The target, a class I SAM-dependent methyltransferase from Actinomycetes (possibly a single domain of it), has the sequence: MCAGARVADVGCGSGLGAVRLAQNFPAVTVVGYDLHAPNVARATAAAEAAGVADRVRFVVADAADGLPERYDVVTTFDVVHDAVNPLRLMRSVHDALVPGGVHLCLEINCSDRPEDNVGPVAALLYGFSVVYCMTASLAQGGDGLGTLGLPESRLRELGLRAGFAEVRRVDIDNPFNSLYTLRRADRTTT

The starting design, an 89-residue minibinder, has the sequence: MKLSRKEKRRRILVGQAAGLEFMARYLRKSREGNVSIEEAEKEMLELKEEAEKILESSMSEEELKELAKEAYDEFRSVVIENTIIPYLR

Predicted complex (target, then binder):
């Protein structure tokens, strides 16, 4: 994480993630965005209690409508698969990044890459992630099939359609999630 | 025996909360060292027992929604601390 980076955390929930980012990277500033005013109120209180309110703030907004500022990094943690219009959200995120900026996209690991699940513990944890994704879909009133996650191929398609120049799956030590970096093109010189 | 729609919704919400709690506990422990299949199975059994107590309780659907939301917020915080931050360093 570069010193002095400006971060937007889209779909920030109660703000605990944004607070942790600021605590671990003292020069970073974070603006959290969430649709729900109660979430933002709770997040604001959490930043104050943690002593990071000078660098972390929260806004009630639908990020798919566009962000008012530009950021070096935009994070979405388990947000894209739930978006009403995932492409519109991804375009908004792309346009909110500075040239060369990065969208860090974390999603529950629900659908693919069984070759990554070697051994009985890994296979158990992968199977659990798939079952969890089906349960989450049913709790939101879905049919259990429309939220079998966001497969890497679909995320790549969405990212390229949104204008990102590069979509990469990153190796992480977490059997429950997949992390992607989506990079906005650098500024062309003329 | 068939479950009512209300009881199905309760079980789904409790299952969400238990699943989120399991994933958070696993990630915390995995940062301290390898988690064996025996340890993972023990955690699953403990959470199953906790879920059964919650299902037998008088918690309303609204209270269960809040439980699941709190479990999700905790899981997200754990993922950021144990996965994202180490990647960014």
């Amino acid at each position: 994480m570069c010193a002095g980076a400006r971060v937007a955390d889209v779909g920030c929930g109660s703000g605990l993630g944004a607070v942790r980012l600021a605590q671990n990277f003292p020069a970073v500033t974070v603006v959290g965005y969430d649709l729900h005013a109660p979430n933002v109120a709770r997040a604001t209180a959490a930043a104050e209690a943690a002593g990071v309110a000078d660098r972390v703030r929260f806004v009630v907004a639908d990020a798919a409508d566009g962000l008012p500022e530009r950021y070096d990094v935009v994070t979405t943690f388990d947000v894209v698969h739930d978006a009403v219009n995932p492409l519109r959200l991804m375009r908004s995120v792309h346009d909110a990044l500075v040239p060369g900026g990065v969208h860090l996209c974390l999603e529950i690991n629900c659908s693919d890459r069984p070759e990554d699940n070697v051994g009985p513990v890994a296979a158990l944890l992968y199977g659990f992630s798939v079952v969890y994704c089906m349960t989450a879909s049913l709790a939101q009133g879905g049919d259990g099939l429309g939220t079998l996650g966001l497969p890497e191929s679909r995320l790549r398609e969405l990212g390229l359609r949104a204008g990102f120049a590069e979509v990469r799956r990153v190796d992480i030590d977490n059997p429950f999630n997949s992390l992607y970096t989506l990079r906005r093109a650098d500024r062309t010189t003329t | 025996m068939k479950l009512s729609r209300k009881e199905k919704r309760r079980r789904i919400l409790v299952g969400q909360a238990a699943g989120l709690e399991f994933m958070a506990r696993y990630l915390r422990k995995s940062r301290e060292g390898n988690v064996s299949i025996e340890e993972a199975e023990k955690e699953m059994l403990e959470l199953k027992e906790e879920a059964e107590k919650i299902l037998e309780s008088s918690m309303s659907e609204e209270e269960l929604k809040e439980l699941a939301k709190e479990a999700y917020d905790e899981f997200r915080s754990v993922v950021i601390e144990n996965t994202i931050i180490p990647y960014l360093r």

The site is largely hydrophobic. The binder's first and second helices cover a helical stretch of the target that includes Val121, Leu124, Leu125, Phe128 and Tyr132, and the first also reaches Phe176 in a target loop. The third helix runs past target Leu16 and Arg20 and over the strand residues Phe77, Leu106 and Leu179, ending near Met1 and Phe25. All structures and binding effects described here are computed, not measured in a laboratory.

## Step 1: F22L/E81F

Variant F22L/E81F is predicted to lose affinity. Binder Phe22, in the first helix, rests against target Leu125 and Phe128, whereas the smaller leucine only grazes Leu125. Binder Met23 also loses target Phe128 and Tyr132. The new Phe81 lies against target Arg20, but apparently cannot offset the thinner hydrophobic cover. The parent sequence is retained.

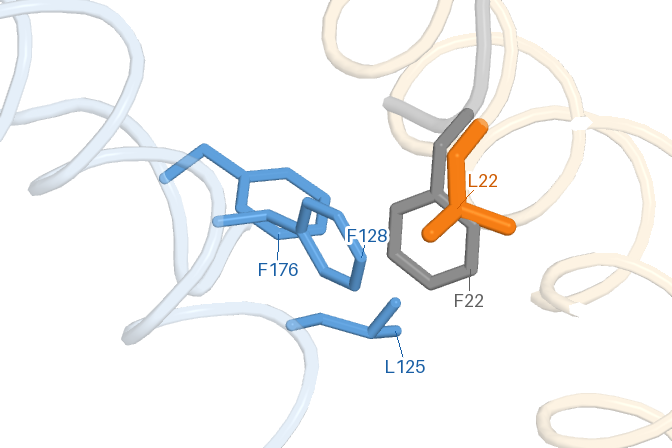
F22L beside target Leu125, Phe128 and Phe176, with the old side chain gray, the new one orange and target residues blue. Only one of the repeated predictions is pictured each time, with dashes for its possible hydrogen bonds; some don't hold up in repeat predictions, and the text doesn't count them.

## Step 2: Y72L/E81A

Y72L/E81A is predicted to be a worse binder and is discarded. Tyr72, in the binder's third helix, hydrogen-bonds to target Asp78. Leucine has no hydroxyl and finds no lasting partner, a plausible cost. Binder Ala81 touches target Arg20, while binder Met23 again leaves target Phe128 and Tyr132.

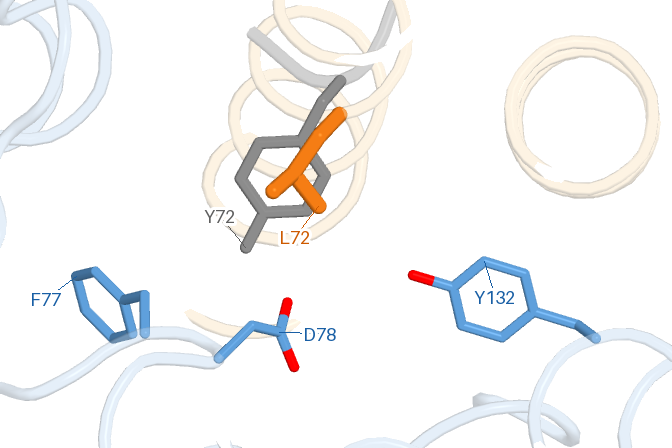
Y72L with target Phe77, Asp78 and Tyr132.

## Step 3: I37E/E81D

Under I37E/E81D, the modelled interface becomes neither stronger nor weaker. In the binder's second helix, Glu37 gives up most of isoleucine's contact with target Pro120 and Val121, while binder Asp81 forms a salt bridge with target Arg20. The effects may cancel, or both may be small. Neither change is kept.

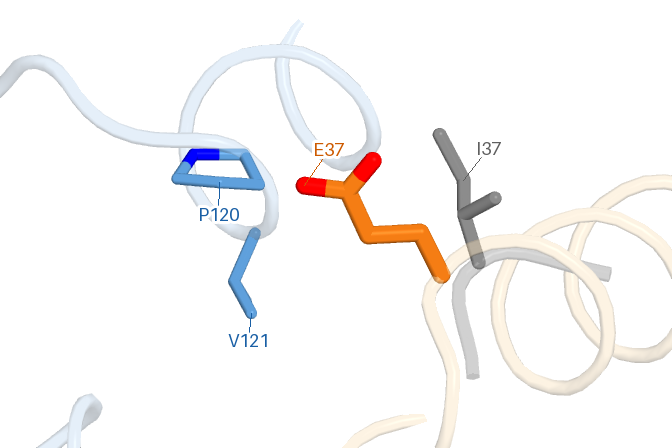
I37E with target Pro120 and Val121.

## Step 4: R76M/Y87V

For R76M/Y87V, the prediction is better binding. Binder Arg76 donates a hydrogen bond to the backbone of target Gly11; methionine instead settles against target Leu16 and Leu106, surroundings that should suit a flexible, uncharged chain. Binder Val87 preserves tyrosine's contacts with target Val170 and Leu179, and binder Phe75 gains target Phe176. The credit cannot be divided between the changes, and both enter the parent sequence.

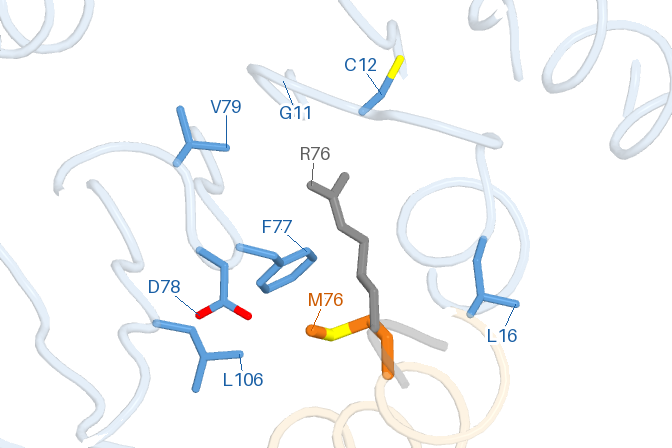
R76M among target residues including Gly11, Leu16, Phe77 and Leu106.

## Step 5: Q16L/F22W/S77G

Variant Q16L/F22W/S77G shows a computed loss in affinity and is set aside. Binder position 16 moves from target Tyr132 to Gly127, Phe128 and Val131, and binder Trp22 merely brushes target Phe176, suggesting that the first helix has shifted unfavorably. Binder Gly77 also forfeits serine's hydrogen bond to target Arg20.

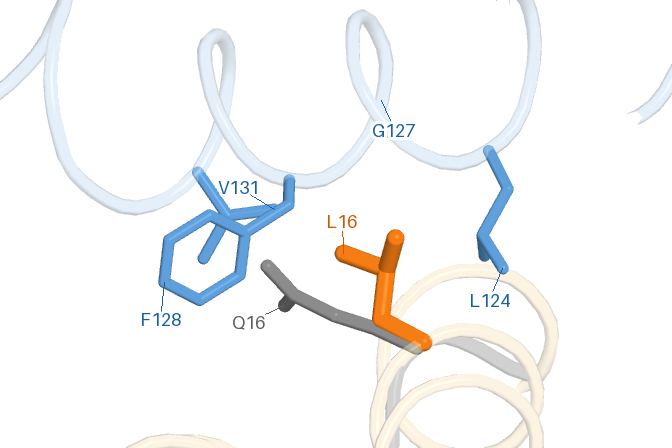
Q16L with target Leu124, Gly127, Phe128 and Val131, the old binder overlaid on the new pose.

## Step 6: Y26Q/I84L

Y26Q/I84L is expected to bind less well. Binder Gln26 still reaches target Leu125 and Phe176 but loses Pro175, which a flat aromatic ring may cover better. Binder Leu84 retains target Phe77 and Leu179, although nearby binder Met76 loses target Leu106. Either change could be responsible, and the parent sequence stands.

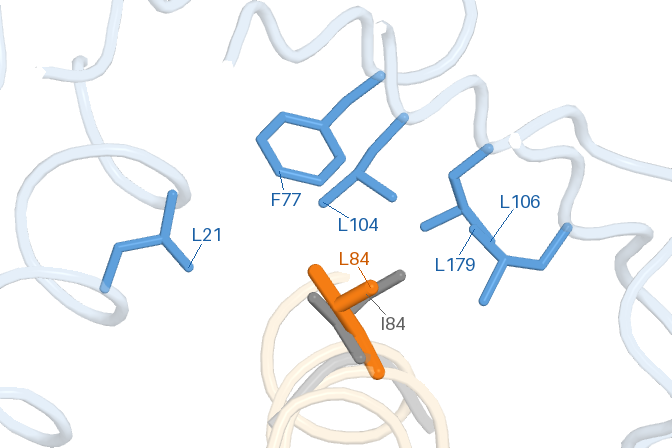
I84L with target Leu21, Phe77, Leu104, Leu106 and Leu179.

## Step 7: D73L/S77G/I80L

Under D73L/S77G/I80L, predicted interface strength stays about the same. Binder position 73 remains peripheral. Binder Gly77 loses the hydrogen bond to target Arg20, while binder Leu80 adds target Gly17 and Phe77 to its existing partners, Leu16 and Arg20. The serine thus seems dispensable, at least alongside these changes. None is carried forward.

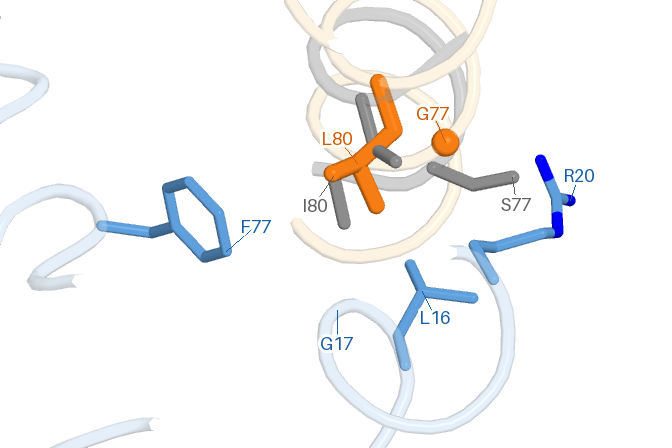
I80L and S77G with target Leu16, Gly17, Arg20 and Phe77.

## Step 8: I12A/L20F/I37E

For I12A/L20F/I37E, the prediction is no real difference. Binder Ala12 keeps target Thr135 but releases Leu138 and Ala139, binder Phe20 loses target Tyr132, and binder Glu37 only skims target Pro120. Since nothing obviously compensates, these hydrophobic contacts probably contribute little. The parent sequence is unchanged.

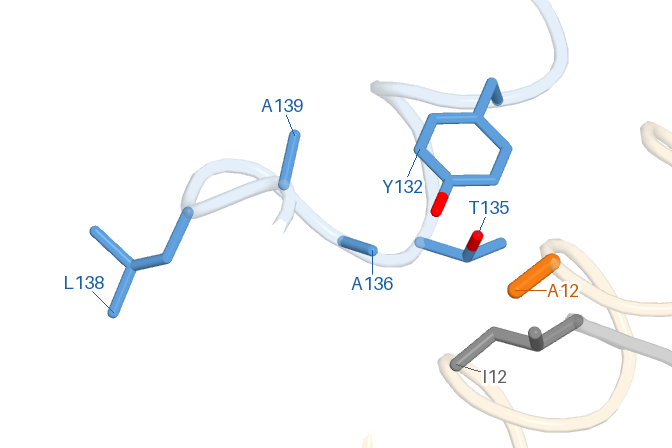
I12A with target Tyr132, Thr135, Leu138 and Ala139.

## Step 9: I12A/F22W/M23Q

Variant I12A/F22W/M23Q brings a predicted gain in affinity and becomes the parent sequence. Binder Trp22 spreads its broad ring across target Val121, Leu124, Leu125 and Phe176, while binder Gln23 keeps Phe176 but vacates Phe128 and Tyr132. With Ala12 making only light contact, the first helix appears to reseat: binder Ala18 meets target Phe128, and binder Arg11 lies against target Tyr132 and hydrogen-bonds to the Val131 backbone.

Tryptophan sat differently in step 5, and Ala12 belonged to a neutral variant in step 8. The benefit therefore seems to depend on the combination, perhaps because the changed neighbors make room for the ring.

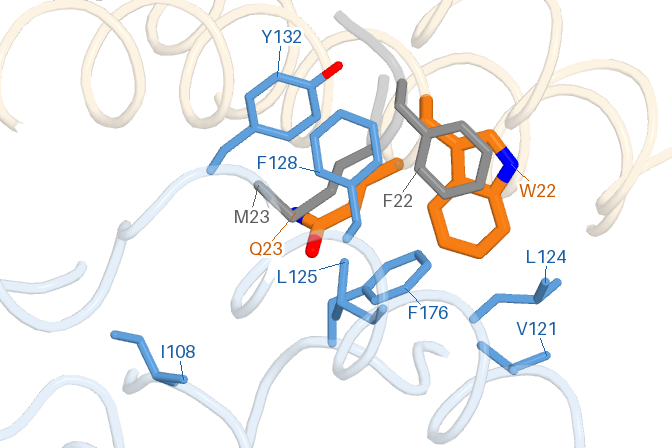
F22W and M23Q with target residues including Val121, Leu124, Leu125, Phe128 and Phe176.

## Step 10: S58G/I80L

S58G/I80L is predicted to be neutral and is not adopted. Position 58 lies in a binder loop and has no persistent target partner with either residue. Binder Leu80 again adds target Gly17 and Phe77, while binder Ser77 loses target Leu16, so the packing may simply be redistributed.

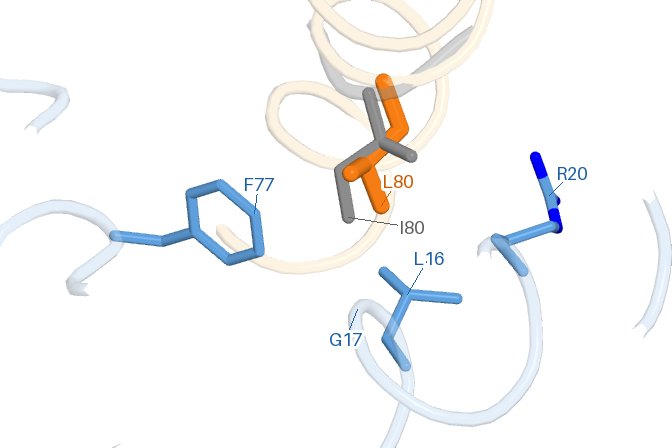
I80L with target Leu16, Gly17, Arg20 and Phe77.

## Step 11: K48F/I80L

Under K48F/I80L, the computed interface is about as strong as before. In the binder's second helix, Lys48 contacts target Phe128 and makes a backbone hydrogen bond with Tyr132. Phenylalanine trades that bond for nonpolar contact with target Val131 and Tyr132 while keeping Phe128, apparently an even exchange. Binder Leu80 behaves as before, and the parent sequence stays.

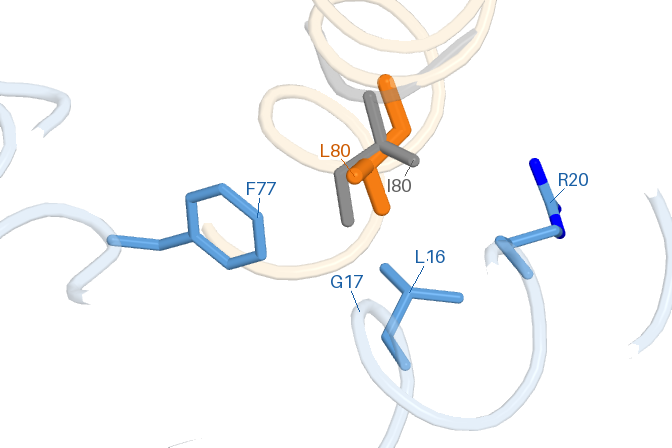
I80L, here accompanying K48F, with target Leu16, Gly17, Arg20 and Phe77.

## Step 12: F75L/R89E

For F75L/R89E, the prediction is worse binding. Binder Leu75 loses phenylalanine's aromatic contact with target Phe176. At the binder's C-terminus, Arg89 hydrogen-bonds to target Asn24 and lies along Phe25; the shorter, acidic glutamate retains only a trace of the latter contact. Binder Arg11 also lets go of target Val131 and Tyr132. Any of these losses may matter, and the variant is dropped.

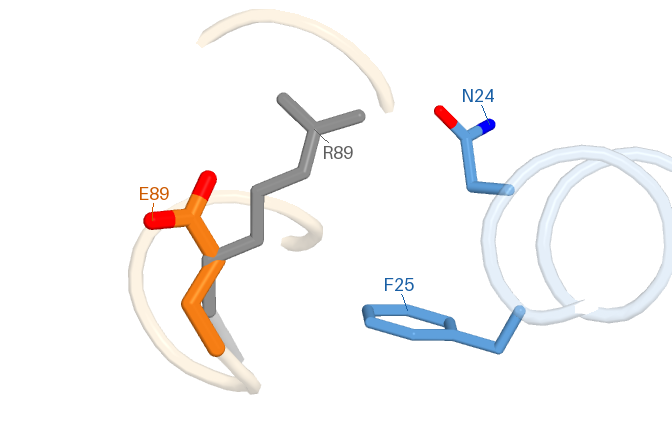
R89E with target Asn24 and Phe25.

## Step 13: A40S/D73N/L88K

Variant A40S/D73N/L88K suffers a large predicted loss in affinity and is rejected. It cannot be placed reliably on the target, so only the old contacts offer evidence. Binder Ala40 and Asp73 are marginal to the interface, whereas binder Leu88 nestles among target Met1, Phe25 and Leu104. A charge in that hydrophobic recess is the likeliest cause, though it is not tested alone.

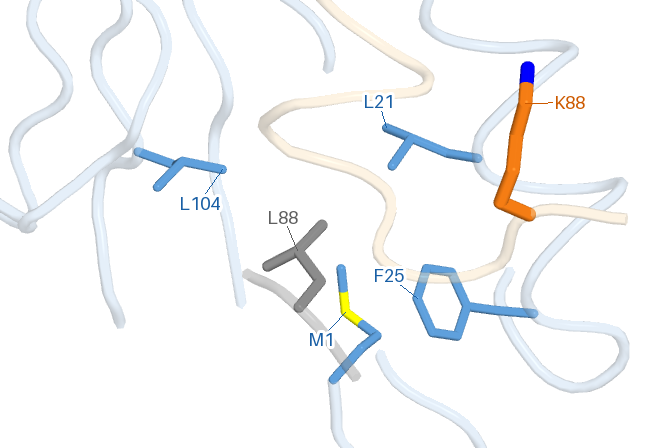
L88K with target Met1, Leu21, Phe25 and Leu104, the variant overlaid on the earlier design's pose.

## Step 14: A12S/F75Y

A12S/F75Y is expected to bind much like the parent sequence, which is retained. Binder Ser12 forms a backbone-to-backbone hydrogen bond with target Tyr132. Binder Tyr75 keeps a ring against target Phe176 and hydrogen-bonds to Asn177. However, binder Thr83 loses its bond to target Asn174 and binder Ile84 loses target Leu106, possibly cancelling any benefit.

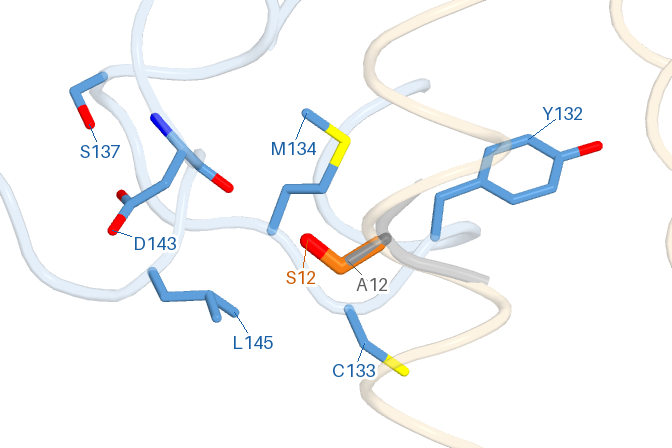
A12S with target residues including Tyr132, Cys133, Met134 and Ser137.

## Step 15: Q16I/T83Y/L88I

Under Q16I/T83Y/L88I, the modelled interface becomes weaker, and the changes are discarded. Binder Ile16 gains target Tyr132 and Thr135, but the second helix loses contact with target Leu124, Phe128 and Tyr132. Bulky binder Tyr83 gives up threonine's contact with target Ile172 and its hydrogen bond to Asn174. Binder Ile88 keeps the backbone bond to target Met1 but no longer packs against that residue, suggesting that shape matters here as well as hydrophobicity.

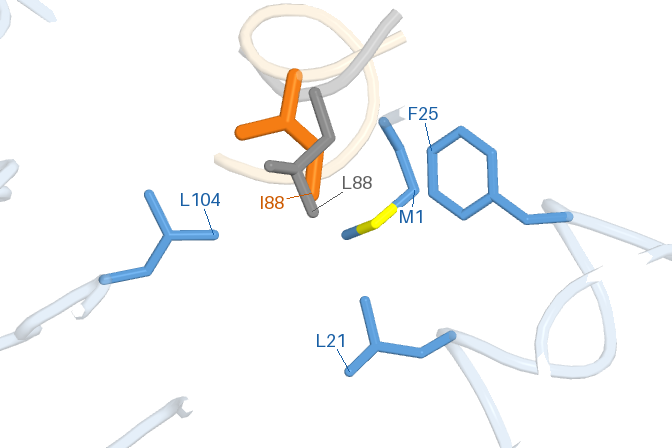
L88I with target Met1, Leu21, Phe25 and Leu104.

## Step 16: R11F/Q23I/M76Y

For R11F/Q23I/M76Y, the prediction is far worse binding, and the variant is not kept. Binder Phe11 cannot donate arginine's hydrogen bond to target Val131 and also leaves Tyr132. Binder Ile23 gains target Phe128, but binder Ala18 and Lys48 lose it. Binder Tyr76 exchanges target Leu106 for Phe77, its rigid ring perhaps fitting less well than methionine. More hydrophobic surface evidently does not ensure a better fit.

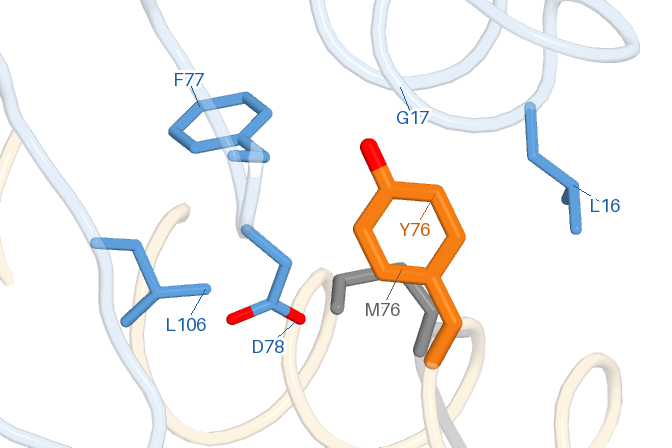
M76Y with target Leu16, Gly17, Phe77, Asp78 and Leu106.

## What the target asks of a binder

The best design comes from step 9 and carries I12A/F22W/M23Q/R76M/Y87V. It has a confidently modelled interface and is predicted to bind far better than the starting design. Its sequence is: MKLSRKEKRRRALVGQAAGLEWQARYLRKSREGNVSIEEAEKEMLELKEEAEKILESSMSEEELKELAKEAYDEFMSVVIENTIIPVLR

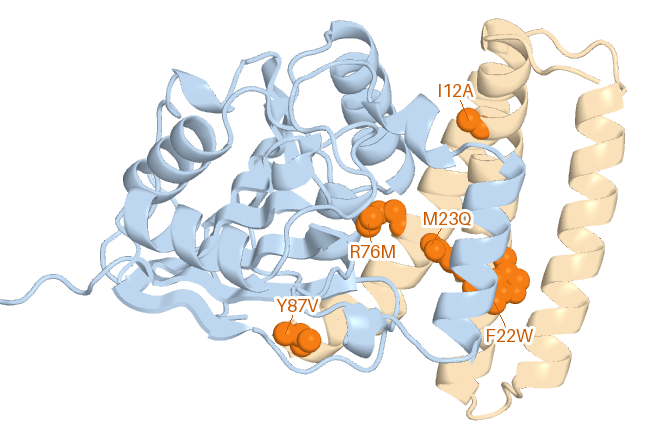
The final complex, with the target pale blue, the binder pale orange and side chains that differ from the start as orange spheres.

Because changes always came in groups, preferences at single positions remain inferences. Over the target's Val121, Leu124, Leu125 and Phe176, the predictions favor binder Trp22, accompanied by a small residue at 12 and Gln23. Aromatic rings at binder positions 26 and 75 flank target Phe176, and binder Arg11 supplies a hydrogen bond to the target's Val131 backbone.

Along the binder's third helix, the predictions favor well-fitted aliphatic side chains: Met76 against target Leu16 and Leu106, isoleucine or leucine at 80, Ile84 and Val87 over the target's strands and adjoining loop, and Leu88 beside target Met1, Phe25 and Leu104. Binder Tyr72, Thr83 and Arg89 add hydrogen bonds to target Asp78, Asn174 and Asn24, respectively. Binder positions 20, 37, 48 and 58 appear tolerant.

The predictions disfavor a charge at binder position 88, bulky rings at 76 or 83, leucine in place of the aromatics at 22, 72 or 75, and loss of the arginines at 11 and 89. Extra contacts seem to offer little when they displace those already in place.